# Side-chain chemistry at the interface of a minibinder and a YcgL domain

A surface that mixes aromatic rings with charged groups poses a double problem: a binder must cover the nonpolar carbon without stranding a charge away from water. The site studied here, on the YcgL domain-containing protein DKT75_21625 from Pseudomonadota, was of this kind. Its strands displayed tyrosines and phenylalanines, while the adjoining loops carried lysine, arginine, glutamate and several aliphatic side chains.

Target sequence: MGNSVECHVYRSKFKKGMYIYLTKKDDFESIPEELRRRVGTLEFSFSFTLEESRKLMRYDTQEVIKQLQDSGFFLQMPPPETNFLDLNLHQSDGF

Starting design, an 89-residue minibinder: MSVKERIEELIKKIKKIIRLLRRFEGDLSDNIRPFVKRVADFVEEVESEENVSEEELEEDLALLEHYYDMFLIIIDNNPALKKYLPEVE

Computed backbone of the complex, before any changes:
């Protein structure tokens, strides 16, 4: 019997292409506060069961299931815009 | 294979799935129809884009890959549709 987890998919209205999966519908408290501010208003899309055998194009399915089981959420996002904005501005100044 | 070629291939697969899901609309939960429309609208947006940056192509590809994964899951989770997985995968 394979490992599986229930997912409730939400779309960020703030950030195009950003989706969050929750193991409990509308359980936004599982999302760290810092991330909640970044994703903004969430719109429910649909629910599904993610099975261990399901291949995902961008992610290792077992790692996604583990995060959902451990934290109650998984963040799916496009490549970060931050690198694009940093091209002509300031780099992080660690020295 | 280039990011643009990967986008074109994925759009072909996604369009095939959209046709399938629309044929079997009565077998889907009420939330799936708005999702199908959202994906169809995005595909139309991507197809209308010209001279977009490589970063925009990567963002488009990432979202198309997400939509494709979700579509396959929707089909796999529906007994009336599951038999069509080999045709669209």
């Amino acid at each position: 019997m394979g490992n599986s987890v229930e997912c409730h998919v939400y779309r960020s209205k703030f950030k195009k292409g950003m989706y969050i999966y929750l193991t409990k519908k509308d359980d936004f408290e599982s999302i760290p506060e810092e991330l909640r501010r970044r994703v903004g208003t969430l719109e429910f899309s649909f629910s599904f069961t993610l099975e261990e055998s399901r291949k995902l194009m961008r992610y290792d399915t077992q790692e996604v299931i583990k995060q959902l089981q451990d934290s109650g959420f998984f963040l799916q996002m496009p490549p970060p815009e931050t690198n694009f904005l940093d091209l002509n501005l300031h780099q992080s100044d660690g020295f | 294979m280039s990011v643009k070629e990967r986008i074109e291939e994925l759009i072909k697969k996604i369009k095939k799935i959209i046709r399938l899901l629309r044929r079997f609309e009565g077998d889907l939960s009420d939330n799936i129809r708005p999702f199908v429309k959202r994906v169809a609208d995005f595909v139309e947006e991507v197809e209308s884009e010209e001279n977009v940056s490589e970063e925009e192509l990567e963002e488009d590809l990432a979202l198309l890959e997400h939509y494709y994964d979700m579509f396959l899951i929707i089909i796999d989770n529906n007994p009336a549709l599951k038999k069509y997985l080999p045709e669209v995968e």

The binder faced the target with helices 2 and 3. In each round, a script introduced two mutations into the running best, and they were carried forward only if the variant was predicted to be better. Each outcome therefore belonged to a pair of mutations. All structures and outcomes described here were computed, and none was tested by experiment.

## Helix 3 and the target loops

In round 1, the variant carrying E55R and L63R was predicted to bind more tightly than the starting design. On helix 3, Glu55 had made no steady contact, whereas Arg55 grazed target Thr82 and Leu85. Binder Leu63 had rested against target Gly17, and the longer arginine reached Lys16 as well. Elsewhere, binder Phe35 and Met70 gained packing against target Tyr19, while binder His66 exchanged its packing on target Tyr19 and Tyr21 for Arg58. The salt bridge from binder Glu45 to target Lys16 was lost. Both mutations were carried forward.

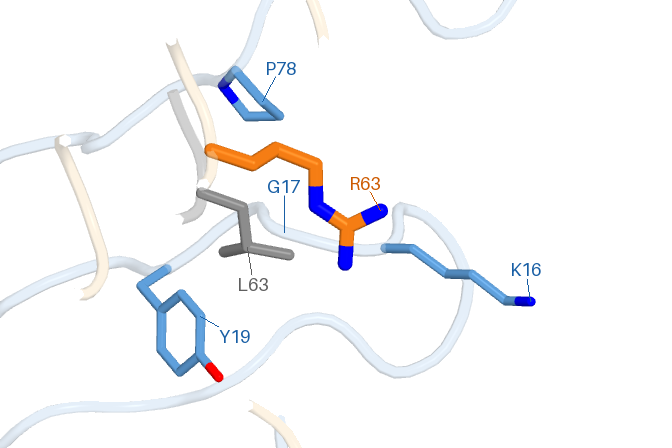
L63R is shown near target Lys16, Gly17, Tyr19 and Pro78, with the old side chain in gray, the new one in orange and target residues in blue. Only one of the repeated predictions is pictured each time, with dashes for its possible hydrogen bonds; the discussion ignores those that don't recur across predictions.

For R55T and R63Q, in round 2, the computed effect on binding was essentially null. Binder Thr55 gave up the arginine's glancing contacts. Binder Gln63 no longer reached target Lys16, but lay against Gly17 and hydrogen-bonded to its backbone. Neither arginine appeared indispensable, although opposing effects could have cancelled. The running best was unchanged.

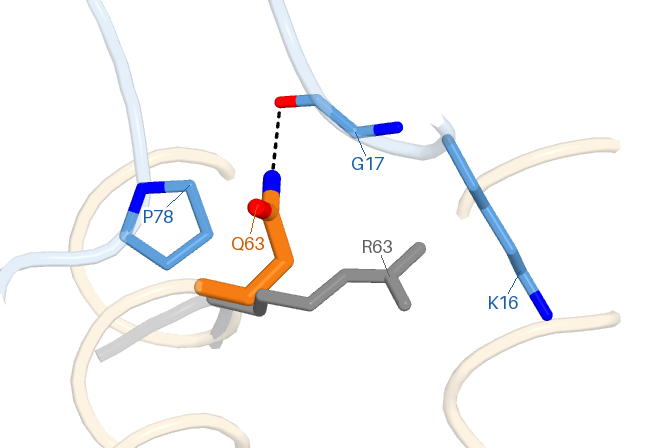
R63Q is shown beside target Lys16, Gly17 and Pro78.

Where E59K and D69I were made, in round 3, predicted affinity fell steeply. The variant could not be placed reliably on the target, leaving only the former contacts as evidence. Binder Glu59 had merely brushed the target loop from Pro79 to Thr82, but binder Asp69 had packed against target Leu56 and Met57 and hydrogen-bonded to the Met57 backbone. An isoleucine side chain cannot form that bond, which offered a plausible explanation.

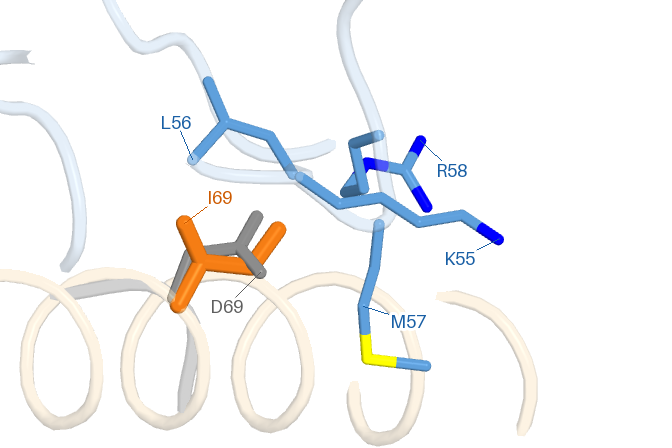
D69I is shown near target Lys55, Leu56, Met57 and Arg58, with the variant laid onto the earlier design's pose.

## The aromatic strands and their rim

Round 4 introduced N31M and I73W, and modelled affinity was greatly lowered relative to the running best. On helix 2, Asn31 had lain against target Ser45 and Phe46; methionine met Phe44 instead. On helix 3, Ile73 had contacted target Phe48, Leu50 and Arg54, whereas tryptophan left Arg54 and extended to Tyr21 and Leu56. The indole may have been too bulky despite its longer reach, though the change at position 31 could also have been responsible.

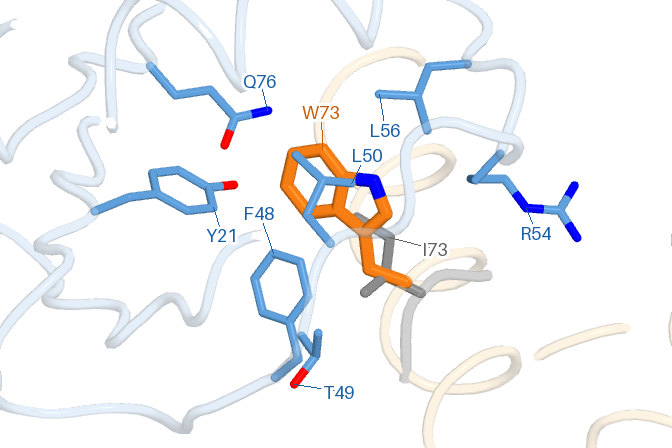
I73W is shown among target residues including Tyr21, Phe48, Leu50, Arg54 and Leu56.

The pairing of R55Y with L72W in round 5 was, by prediction, a major setback. Binder Tyr55 traded light contact with target Thr82 and Leu85 for packing against Asn83. Binder Trp72 settled against target Arg54, which leucine had only skimmed. These contacts did not explain the decline.

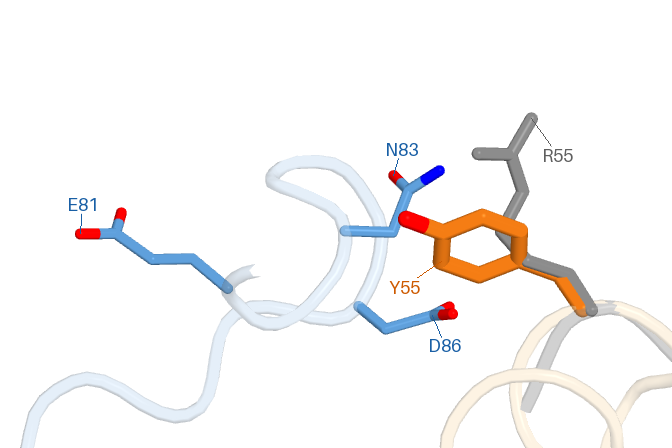
R55Y is shown near target Glu81, Asn83 and Asp86, with the old binder laid onto the new pose.

In round 6, the expected effect of H66F and F71L on affinity was beneficial. Binder His66, on helix 3, had contacted target Arg58, Tyr59, Gln76, Met77 and Pro78, with a hydrogen bond to the Met77 backbone. Phenylalanine kept Gln76 and otherwise engaged target Tyr19 and Tyr21, suggesting that a nonpolar ring suited this aromatic patch. Binder position 71 made no steady target contact before or after, although an indirect contribution remained possible. Binder Met70 moved from target Tyr19 to Phe48, and binder Asn77 lost its packing on target Phe48 and its hydrogen bond to the Thr49 backbone. Both mutations joined the running best.

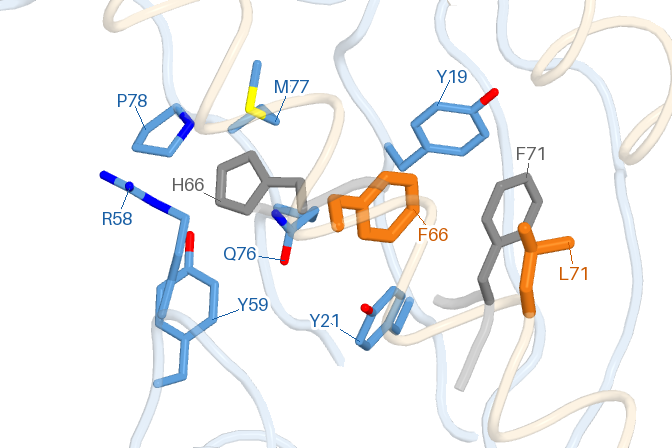
H66F and F71L are shown with target residues including Tyr19, Tyr21, Arg58, Gln76 and Met77.

The A62D and N77I variant of round 7 was predicted to bind less tightly than the running best. Binder Ala62 had sat against target Arg58 and Met77. Aspartate contacted target Arg58 and Pro79 and formed a salt bridge with the arginine, but binder Glu65 lost its own bridge to that residue, so the new ion pair may simply have displaced an old one. Binder Ile77, like the asparagine before it, touched the target only lightly.

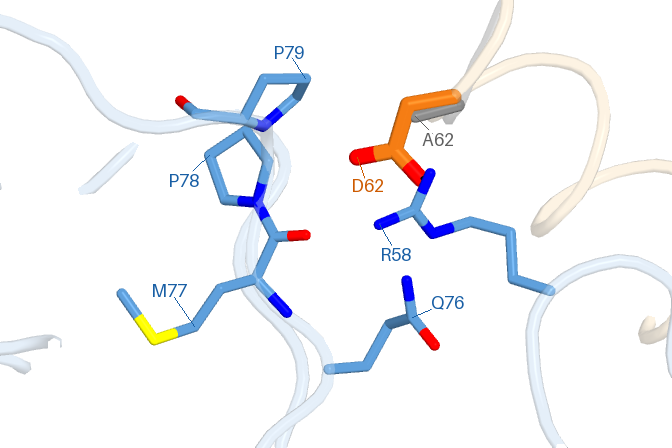
A62D is shown beside target Arg58, Gln76, Met77, Pro78 and Pro79.

For A62L and F66Y, in round 8, the computed effect on binding was unfavorable. Both residues kept their partners: target Arg58 and Met77 for binder Leu62, and target Tyr19, Tyr21 and Gln76 for binder Tyr66. The contacts thus gave no clear explanation. Crowding by leucine and the cost of partly burying a hydroxyl were both possible.

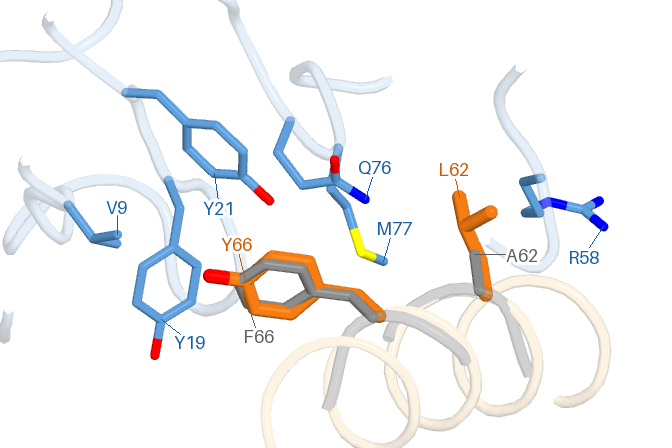
F66Y and A62L are shown with target Val9, Tyr19, Tyr21, Arg58, Gln76 and Met77.

Where R38H and F66E were made, in round 9, modelled affinity dropped sharply. On helix 2, histidine removed the like-charge pairing of binder Arg38 with target Arg11 and hydrogen-bonded to that residue. Binder Glu66 formed a salt bridge with target Arg58 and hydrogen bonds to Tyr59 and the Met77 backbone, but abandoned Tyr19 and Tyr21. The new polar bonds apparently did not repay the lost aromatic packing, perhaps because a carboxylate is costly to remove from water.

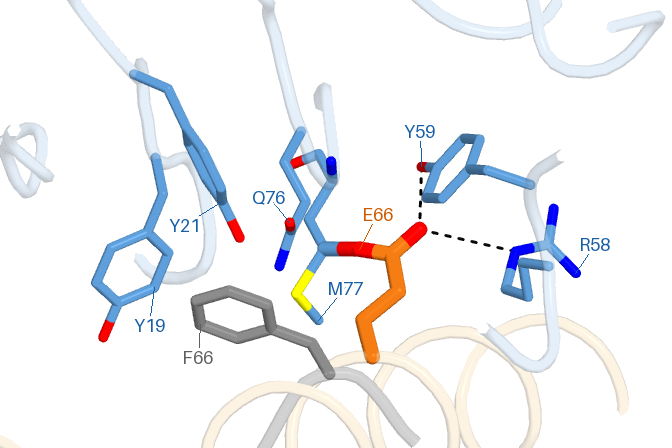
F66E is shown among target Tyr19, Tyr21, Arg58, Tyr59, Gln76 and Met77.

Round 10 combined A62F with I73D, and predicted affinity was lowered far below that of the running best. No dependable binding arrangement emerged. The mutations put a large ring where binder Ala62 had fitted against target Arg58 and Met77, and a charge where binder Ile73 had covered target Phe48 and Arg54. Either crowding or the loss of nonpolar packing could have disrupted the interface.

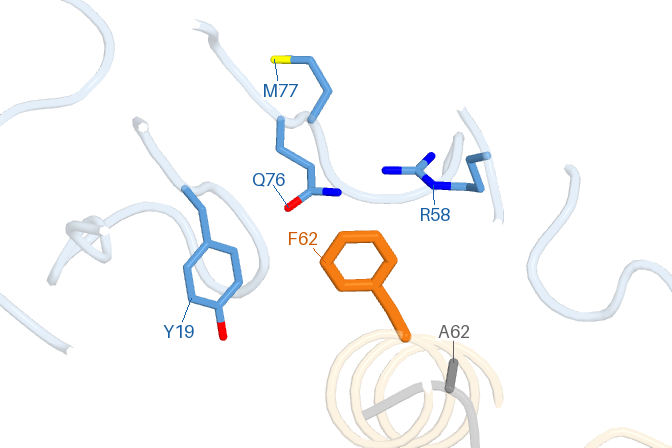
A62F is shown with target Tyr19, Arg58, Gln76 and Met77.

## The face of helix 2

Together, F35Y and R38L were likely a severe setback for binding, according to the round 11 prediction. Binder Phe35 had spanned target Tyr19 and Phe46, whereas tyrosine retained only Tyr19. Binder Leu38 still lay against target Arg11, now without a competing positive charge. Any relief of repulsion was apparently outweighed, possibly by the lost ring contact.

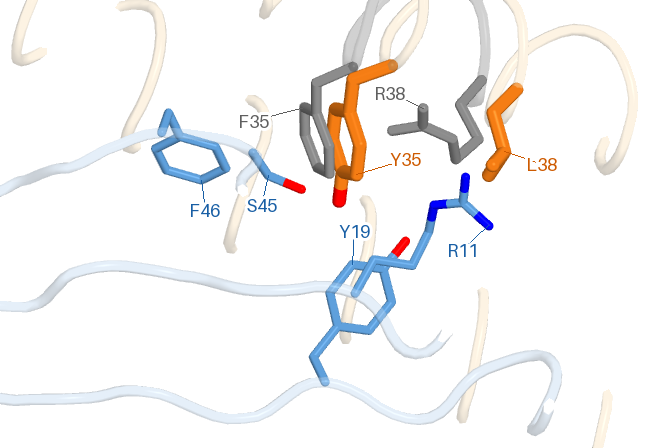
F35Y and R38L are shown beside target Arg11, Tyr19, Ser45 and Phe46.

In round 12, the expected effect of F35L and R38F on affinity was strongly detrimental. Binder Leu35 also kept target Tyr19 and lost Phe46, while binder Phe38 left target Arg11 for Lys16 and Gly17. On helix 3, Phe66 lost target Tyr21, and binder Tyr67 lost target Tyr19. The shared loss of contact between position 35 and target Phe46 pointed to a role for binder Phe35, but both rounds had also removed Arg38.

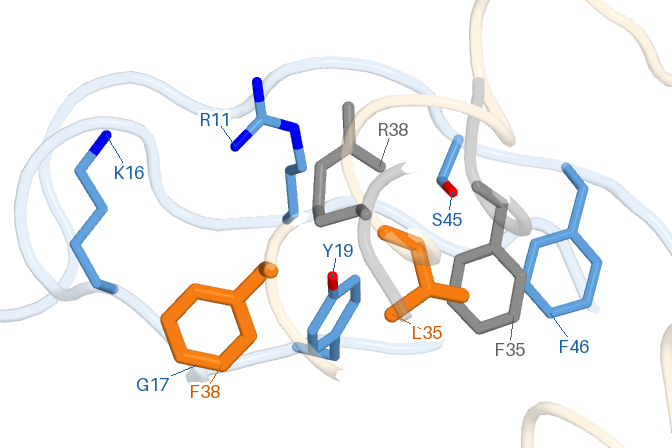
R38F and F35L are shown with target Arg11, Lys16, Gly17, Tyr19, Ser45 and Phe46.

## The ends and middle of helix 3

The R55M and D76Y variant of round 13 was modelled as binding less tightly than the running best. Binder Met55 packed against target Glu81, where arginine had just reached Pro80. Binder Asp76 had formed a salt bridge with target Arg54, which tyrosine replaced with a hydrogen bond to target Glu51. That bond may have been a poor substitute for the ion pair.

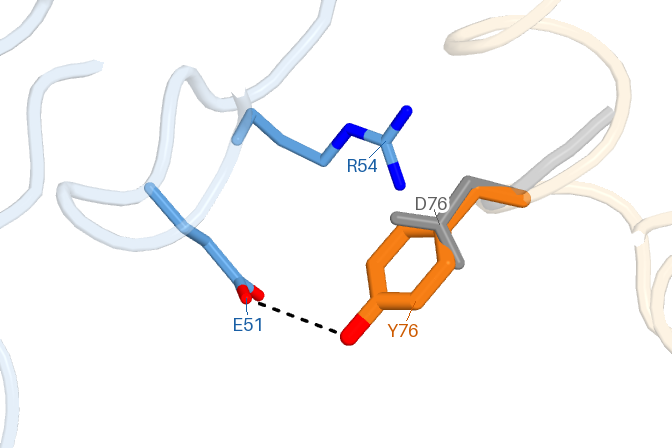
D76Y is shown near target Glu51 and Arg54.

For A62G and M70R, in round 14, the computed effect on binding was highly unfavorable. Binder Gly62 kept only faint contact with target Arg58 and Pro79. Binder Met70 had lain across target Phe46 and Phe48, whereas arginine met Tyr19 and Phe46 and hydrogen-bonded to Gln76. The binder shifted, pulling its Ile32 off target Phe46 and its Phe35 off both Tyr19 and Phe46. A charge among the rings may have forced this movement, and glycine may have loosened the helix.

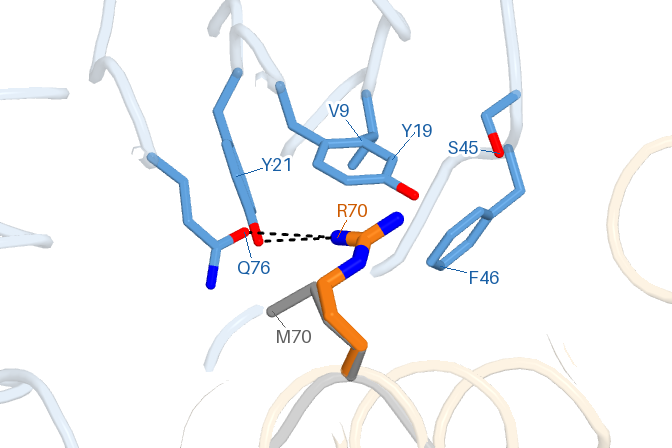
M70R is shown near target Tyr19, Tyr21, Phe46 and Gln76, with the old binder laid onto the new pose.

Where Y67R and Y68W were made, in round 15, predicted affinity fell a long way. Binder Tyr67 had packed against target Tyr19, but arginine found no steady partner. Binder Trp68 preserved the contact that tyrosine had made with target Met57, making the lost ring at position 67 the more evident candidate cause.

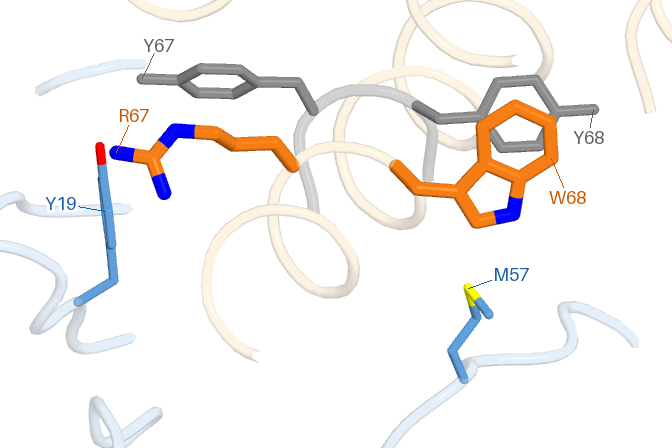
Y68W and Y67R are shown beside target Tyr19 and Met57.

Round 16 introduced E58R and R63L, and modelled affinity was raised relative to the running best. Binder position 58, previously without a steady contact, now grazed target Pro79. Binder Leu63, a return to the starting residue, kept target Gly17 and released Met77. Binder Phe42 regained packing against target Lys16, binder Glu45 recovered its salt bridge to that lysine, and binder Tyr67 hydrogen-bonded to target Tyr19. Removing a nearby positive charge may have freed the lysine to engage helix 2. Both mutations were retained.

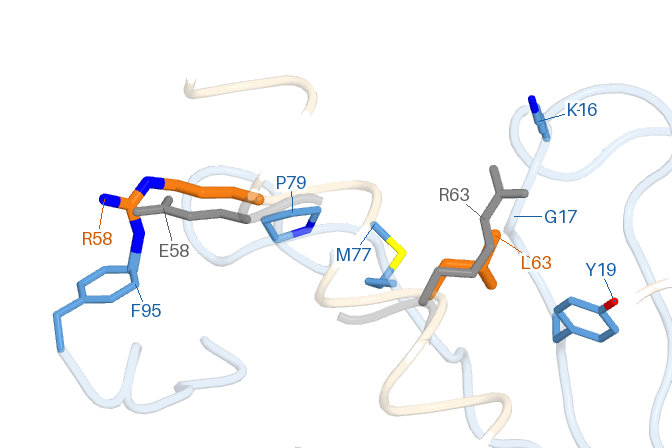
R63L and E58R are shown with target residues including Lys16, Gly17, Tyr19, Met77 and Pro79.

## The interface as a whole

The round 16 design was the best overall. It differed from the start by E55R, E58R, H66F and F71L, and was predicted to be far better, with a confidently modelled interface.

Final sequence: MSVKERIEELIKKIKKIIRLLRRFEGDLSDNIRPFVKRVADFVEEVESEENVSERELREDLALLEFYYDMLLIIIDNNPALKKYLPEVE

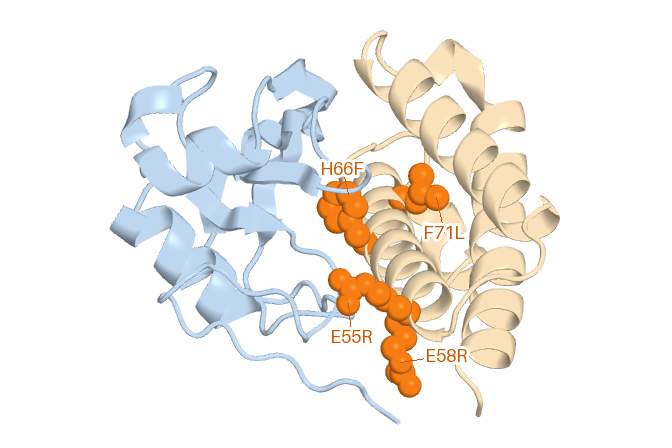
The final complex is shown with the target in pale blue, the binder in pale orange and the side chains that differ from the start as orange spheres.

Within the limits of paired mutations, the predictions favored a largely nonpolar center covering target Tyr19, Tyr21, Phe46 and Phe48. On the binder, this meant phenylalanine at positions 35 and 66, tyrosine at 67, methionine at 70 and isoleucine at 73, supported by the unvaried Ile32 and Ile74. Alanine was preferred at 62, where larger and smaller replacements alike appeared only in poorer variants.

Around that center, the predictions favored acidic binder residues facing the target's loops: Glu45 for Lys16, Glu65 for Arg58, Asp76 for Arg54 and Asp69 for the Met57 backbone. Binder Arg55 finished in a salt bridge with target Glu81, although threonine had been tolerated there. Position 63 accepted leucine, arginine or glutamine, and no variant lacking binder Arg38 improved, despite the like charge nearby. The predictions argued against placing charges at binder positions 66, 67, 70 or 73, adding bulk at 62 or 73, and trading aromatic packing for extra polar bonds.